Mutations in a minibinder against Cmr5

The target is the CRISPR type III-B/RAMP module-associated protein Cmr5 from Rhodospirillales.

Target sequence: MIAPSTDKHTLDQRRAAHAWEAVTSMTKQIKQQPDKAKAFRGQAKKLPMRIMAAGLGHGLAFVREKGKAPELLSQIGDWVLNKSRNRDSVAPRPGESALLKTIIEKDALFLRRATDEVLAYLLWLNRFAAIELPDADDDD

Starting binder sequence: MSREIRRMRREYRRQLRKLERLARESGDPDLIRRAGHFRRMKNYMFDIASPDEPDYRTLLEVAGEKLAAAVEKELA

Predicted starting complex, target first:
Amino acid sequence: MIAPSTDKHTLDQRRAAHAWEAVTSMTKQIKQQPDKAKAFRGQAKKLPMRIMAAGLGHGLAFVREKGKAPELLSQIGDWVLNKSRNRDSVAPRPGESALLKTIIEKDALFLRRATDEVLAYLLWLNRFAAIELPDADDDD
Amino acid sequence: MSREIRRMRREYRRQLRKLERLARESGDPDLIRRAGHFRRMKNYMFDIASPDEPDYRTLLEVAGEKLAAAVEKELA
């Protein structure tokens, strides 16, 4: 018999909490690396639209190809691959290409679920980013 | 606005004032910056966001828990 979990948080609460920490991490870079904070904000802002228009793989590849927001990709990957399944995961935050590589390796069911999960995560991430990070001009 | 949301808002204000005091006393630039983030979140949640939005309770809960954890870390 598995002991009951003491985790009282819903998945959506955990999603929001992870997104909060991702944005907080970027706020530390505003003074010394303002262009990274602006790129994180700008790519996060546009990513849901790119995903809805052309799919998760296209959206992630676009951000990866631009190369300006590696932390955005690694945080999304950490949420989807690690923390969404286990709050206490000790796995290191994955590299910026990890989720993209995983969706290539996995089946269509994974892609569909990952797409829904990334969109839900980005809703929270963008809410916090709009509050905390500098707005960026549209670079694309 | 629900009684529970009013209680959560009061608790958030209390913890925020505590964190801001700790930040001023410490002089730590990282703590001052974090307190500023919680202040900006308070202004958004209290003055801009509608308590009737479907995600409002979740937003207030997450922000409140992060704030409480930040205060506890500084008092430990």

All structures and mutation effects described here come from computation, and none was measured in an experiment.

Design 1. The binder mutations p.Glu61Asp + p.Ala63Met, both in helix 3, are computed to be favorable against the starting design. The shorter Asp61 gives up the hydrogen bond to target Gln13, while Met63 keeps alanine's contact with target Trp20 using a longer nonpolar side chain. Binder His37 gains contacts with target Trp20 and Thr24, binder Phe38 loses Trp20, and binder Arg33 comes near the like-charged target Lys28. Better filling around Trp20 may explain the gain, but neither mutation is tested alone. Both are carried forward in the running best.

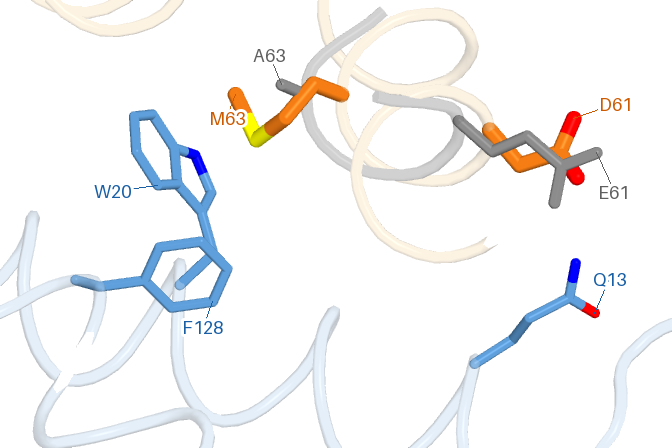
The mutations p.Glu61Asp + p.Ala63Met near target Gln13, Trp20 and Phe128, with old side chains in gray, new ones in orange and target residues in blue. These views use one predicted model apiece and draw its polar contacts as dashes; a bond that most other predictions lack is treated as absent in the text.

Design 2. With p.Lys66Phe, predicted affinity falls far below that of the running best. Lys66, in helix 3, lies against target Ala17, Trp20 and Glu21 and forms a salt bridge with Glu21. Phenylalanine cannot pair with that charge, a plausible cost, although the variant cannot be placed reliably on the target.

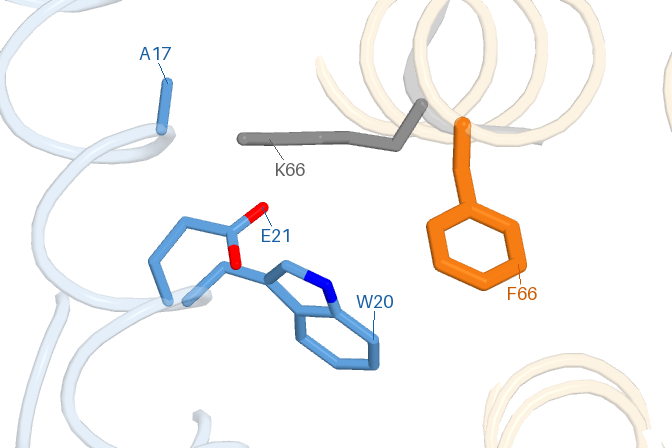
The mutation p.Lys66Phe, overlaid on the earlier pose, with target Ala17, Trp20 and Glu21.

Design 3. The mutation p.Tyr44Phe is far inferior by the score. Tyr44, in helix 2, rests against target Ile131, and the change removes only its hydroxyl group. No dependable binding arrangement emerges, and the known contact does not explain why so small a change costs so much.

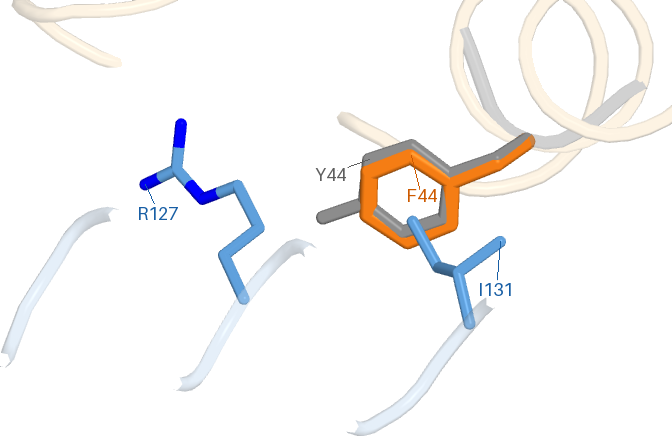
The mutation p.Tyr44Phe, overlaid on the earlier pose, with target Arg127 and Ile131.

Design 4. The mutation p.Met63Leu is computed to be strongly unfavorable. Met63 touches target Trp20, whereas the leucine variant has no trustworthy modelled position. Both residues are nonpolar, so shape may be the issue: a branched side chain could crowd a space that accepts either small alanine or flexible methionine.

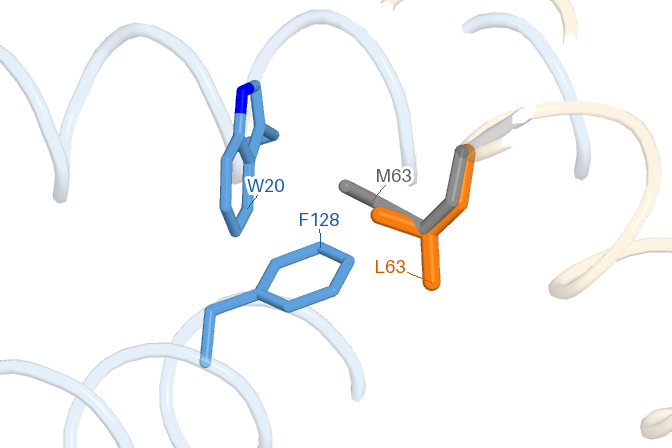
The mutation p.Met63Leu, overlaid on the earlier pose, with target Trp20 and Phe128.

Design 5. Predicted affinity drops sharply with p.Leu59Phe. Leu59, in helix 3, sits against the aromatic rings of target Trp124 and Phe128. A larger, rigid ring may not fit there, though the modelled complex is too uncertain to show a clash.

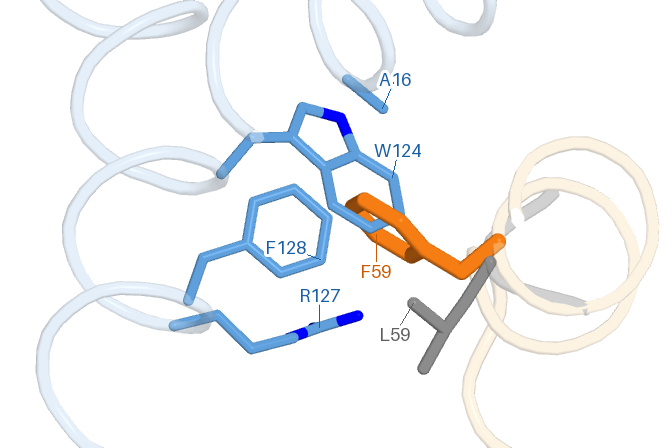
The mutation p.Leu59Phe, overlaid on the earlier pose, with target Ala16, Trp124, Arg127 and Phe128.

Design 6. Together, p.His37Trp + p.Lys66Pro are far inferior to the running best by the score. His37, in helix 2, touches target Trp20 and Thr24 and hydrogen-bonds to target Thr27 and Glu132. Tryptophan adds considerable bulk there, while proline removes the Lys66 salt bridge and tends to disrupt helices. The variant's placement is unresolved, and either mutation could be responsible.

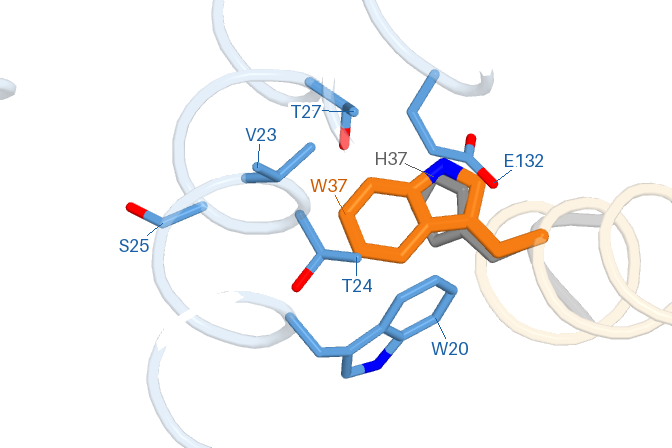
The mutation p.His37Trp, overlaid on the earlier pose, with target residues including Trp20, Thr24, Thr27 and Glu132.

Design 7. The pair p.Arg33Asn + p.Asp55Leu is computed to be highly unfavorable. Arg33, in helix 2, hydrogen-bonds to target Thr27 and touches target Lys28. The loop residue Asp55 touches target Trp124 and forms a salt bridge with target Arg127. The mutations remove like-charge pairings with target Lys28 and Asp12, but also arginine's reach and the salt bridge. Those losses may dominate, though no reliable complex is available to check.

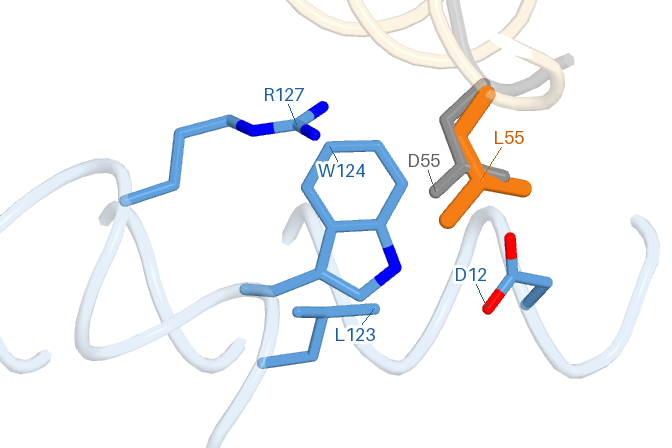
The mutation p.Asp55Leu with target Asp12, Leu123, Trp124 and Arg127.

Design 8. With p.Met41Val + p.Tyr44Pro, both in helix 2, predicted affinity falls steeply. Met41 spans target Trp20, Phe128 and Ile131, and Tyr44 also meets Ile131. Valine probably cannot reach across this nonpolar patch, and proline both removes a ring and may distort the helix. The variant finds no convincing position, and the two effects cannot be separated.

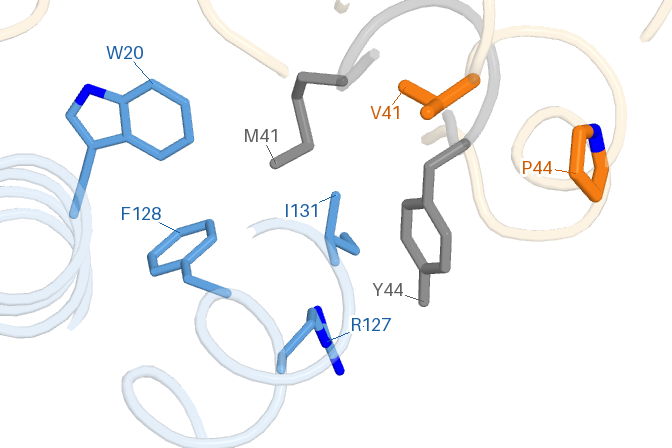
The mutations p.Met41Val + p.Tyr44Pro, overlaid on the earlier pose, with target Trp20, Arg127, Phe128 and Ile131.

Design 9. By the score, p.Leu59Met is far inferior. Met59 still touches target Trp124 but loses leucine's contact with target Phe128, and a new hydrogen bond from binder Asp61 to target Gln13 does not compensate. Taken with the phenylalanine result, this suggests that position 59 needs leucine's particular shape as well as its nonpolar character.

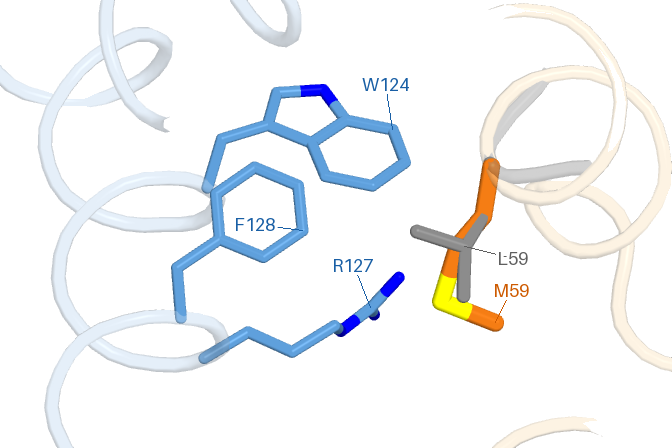
The mutation p.Leu59Met with target Trp124, Arg127 and Phe128.

Design 10. The mutations p.Arg33Gln + p.Leu59Ile bring a large fall in predicted affinity. Glutamine is shorter than Arg33 and may miss target Thr27. Isoleucine branches closer to the backbone than leucine, which could spoil the fit against target Trp124 and Phe128. That would agree with the other changes at position 59, but the binding arrangement is uncertain and Arg33 changes too.

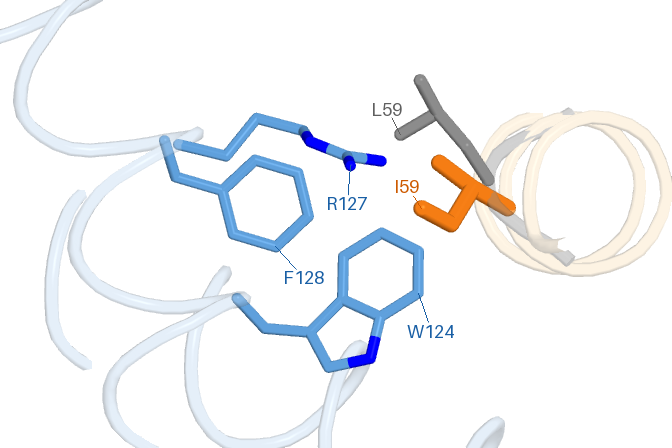
The mutation p.Leu59Ile, overlaid on the earlier pose, with target Trp124, Arg127 and Phe128.

Design 11. With p.Arg34Tyr, in helix 2, predicted affinity rises. Neither the arginine nor the tyrosine makes a consistent contact with the target in this comparison. Elsewhere, binder Phe38 regains target Trp20, and binder Arg33 loses contact with target Lys28. The benefit may be indirect, through a small adjustment of the helix, but the contacts do not settle it. Tyr34 joins Asp61 and Met63 in the running best.

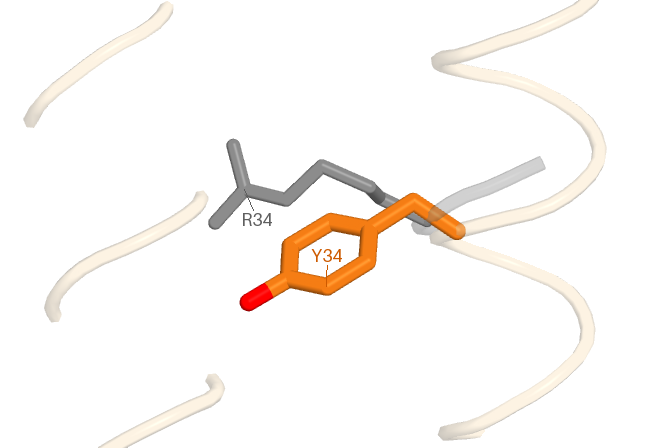
The mutation p.Arg34Tyr, with no target residue close enough to be drawn.

Design 12. Against the new running best, p.Tyr44Phe + p.Lys66His is computed to be very unfavorable. Tyr44 now touches target Arg127 as well as Ile131, and Lys66 still pairs with target Glu21. Histidine, shorter and mostly uncharged, is a poor substitute in a salt bridge. The complex is not modelled with confidence, and since Phe44 was already costly alone, His66 cannot be singled out.

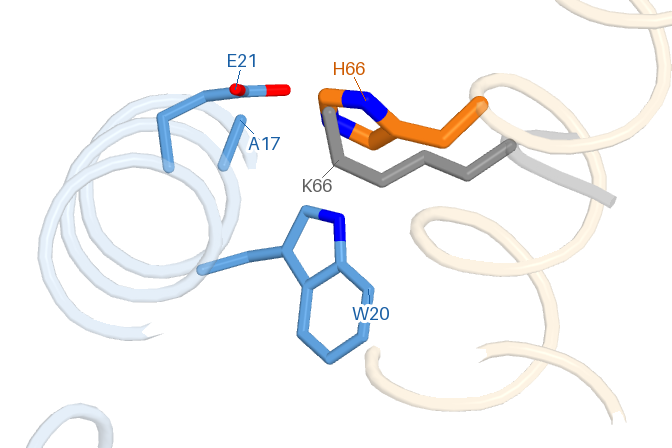
The mutation p.Lys66His with target Ala17, Trp20 and Glu21.

Design 13. Predicted affinity is much lower with p.Lys66Ala. Alanine only grazes target Trp20, giving up lysine's contacts with target Ala17 and Glu21, including the salt bridge. Binder His37 also loses target Thr24, while binder Arg40 gains target Ile131. Lysine appears to contribute through both its long carbon chain and its charged tip.

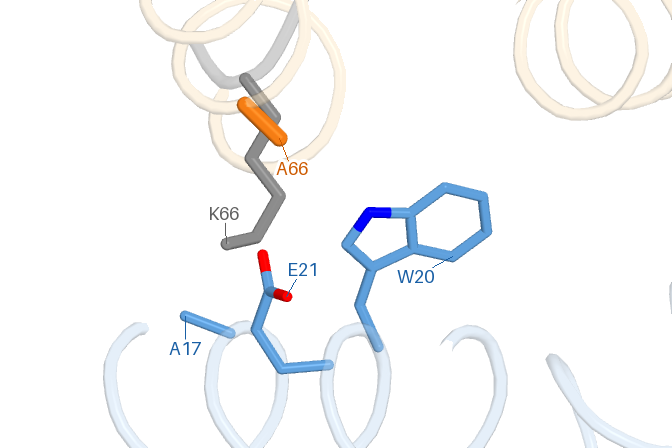
The mutation p.Lys66Ala with target Ala17, Trp20 and Glu21.

Design 14. Tried again, now alongside Tyr34, p.Lys66Phe is far inferior by the score. This time the ring can be placed, against target Ala16, Ala17 and Trp20, but the salt bridge to target Glu21 is gone. Binder Tyr34 hydrogen-bonds to Glu21 instead, and binder Arg33 regains target Lys28. Binder Leu59 trades target Phe128 for Arg127, while binder Asp55 and Thr58 lose target Trp124 and Gln13, respectively. Nonpolar contact alone does not seem to replace lysine.

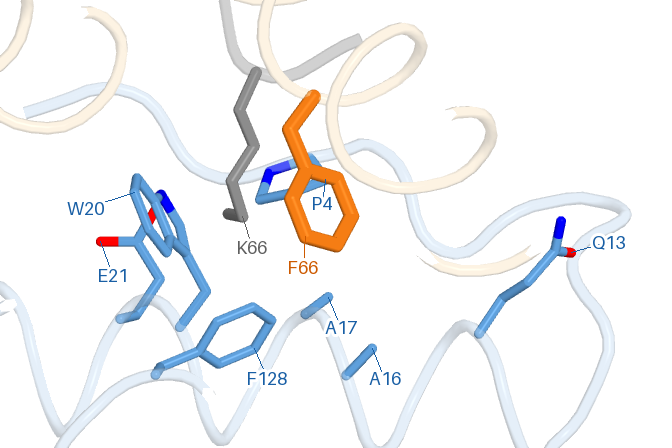
The mutation p.Lys66Phe with target residues including Ala16, Ala17, Trp20 and Glu21.

Design 15. The mutation p.His37Leu produces a large rise in predicted affinity. Leucine keeps histidine's contacts with target Trp20, Thr24, Thr27 and Glu132, although it cannot make the hydrogen bonds to the last two. Binder Arg33 also regains target Lys28. A likely reading is that a medium-sized nonpolar side chain suits the space beside Trp20, and that histidine's hydrogen bonds did not repay the cost of taking its polar ring out of water. Leu37 is carried into the running best.

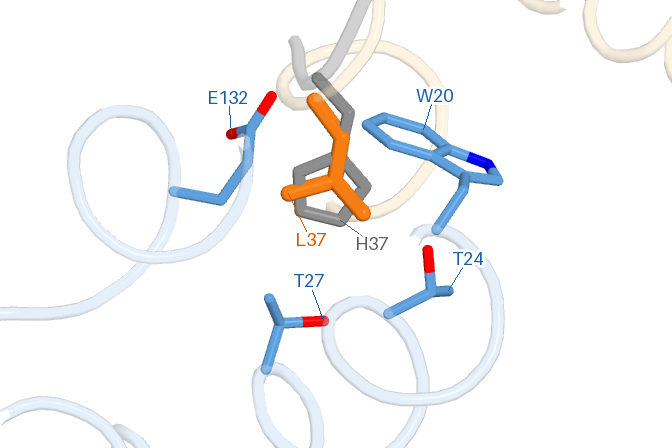
The mutation p.His37Leu with target Trp20, Thr24, Thr27 and Glu132.

Design 16. The mutation p.Phe38Val is computed to be severely unfavorable. Phe38, in helix 2, leans against target Trp20. Valine is smaller and less suited to a helix, so it may leave a gap or unsettle the binder, but the predicted complex is too doubtful to tell which.

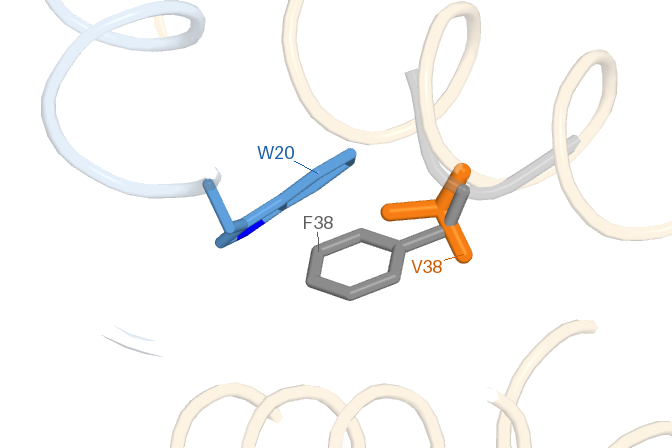
The mutation p.Phe38Val, overlaid on the earlier pose, with target Trp20.

Design 17. Predicted affinity falls a long way with p.Val62Tyr. Val62, in helix 3, fits against target Gln13, Ala16 and Ala17. The small alanines let the two helices approach closely, probably leaving no room for tyrosine. No credible placement is found for the variant.

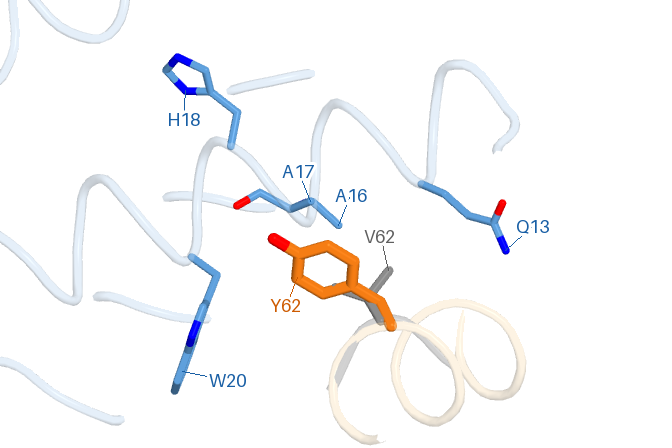
The mutation p.Val62Tyr, overlaid on the earlier pose, with target residues including Gln13, Ala16, Ala17 and Trp20.

Design 18. The mutation p.Thr58Leu, in helix 3, is computed to be roughly neutral. Leucine keeps threonine's contacts with target Gln13 and Trp124 and adds one with target Asp12. Nonpolar contact with a charged residue may offer little benefit. The running best keeps Thr58.

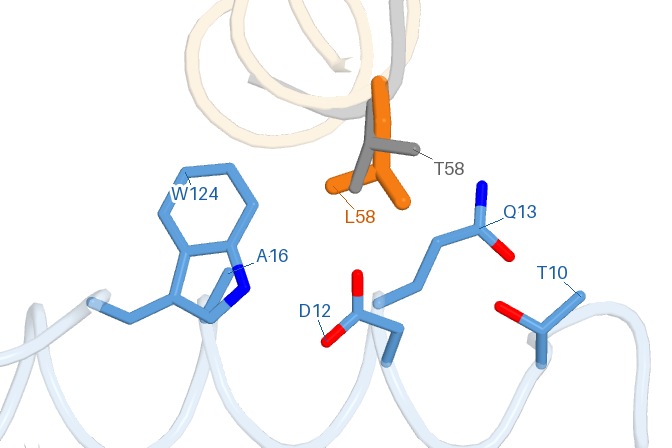
The mutation p.Thr58Leu with target Thr10, Asp12, Gln13, Ala16 and Trp124.

The best design overall is design 15, which carries p.Arg34Tyr + p.His37Leu + p.Glu61Asp + p.Ala63Met. It is far superior to the starting design by the score, and its interface is predicted with confidence.

Final binder sequence: MSREIRRMRREYRRQLRKLERLARESGDPDLIRYAGLFRRMKNYMFDIASPDEPDYRTLLDVMGEKLAAAVEKELA

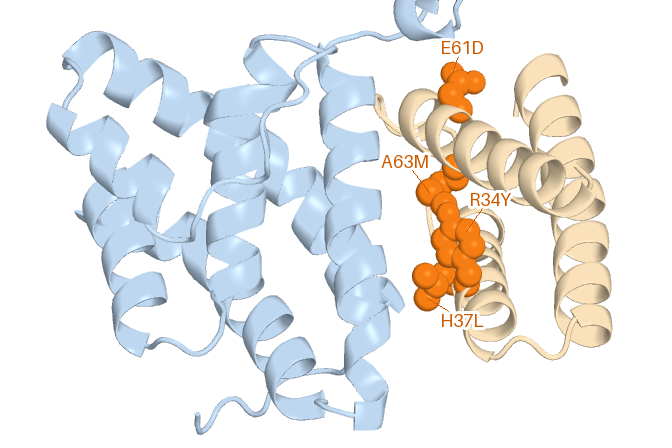
The whole final complex, with the target in pale blue, the binder in pale orange and the side chains that differ from the start as orange spheres.

The predictions favor a closely fitted nonpolar core around target Trp20, Trp124, Phe128 and Ile131. Binder Leu37, Phe38, Met41 and Met63 surround Trp20, and both methionines also reach Phe128. Leucine is preferred to histidine at binder position 37, phenylalanine to valine at 38, and methionine to leucine at 63. Position 59 favors leucine against target Trp124 and Phe128, position 62 a compact side chain such as valine opposite target Ala16 and Ala17, and position 44 tyrosine beside target Arg127 and Ile131. Tyr34, which touches target Thr24 in the final model, is favored over arginine, while position 58 accepts threonine or leucine.

Around this core, the predictions favor complementary charges, most clearly binder Lys66 opposite target Glu21. The final model also pairs binder Asp55 with target Arg127 and binder Arg40 with target Glu132, and has hydrogen bonds from binder Arg33 to target Thr27 and from binder Glu65 to target His9. None of these four binder residues is mutated alone, so their individual value is less certain.

The computed results argue against removing the lysine at 66, putting bulky rings at 59 or 62, and probably placing proline in either interface helix. They also warn against assuming that a conservative swap is safe, since p.Tyr44Phe, p.Leu59Met and p.Met63Leu each sharply lower predicted affinity.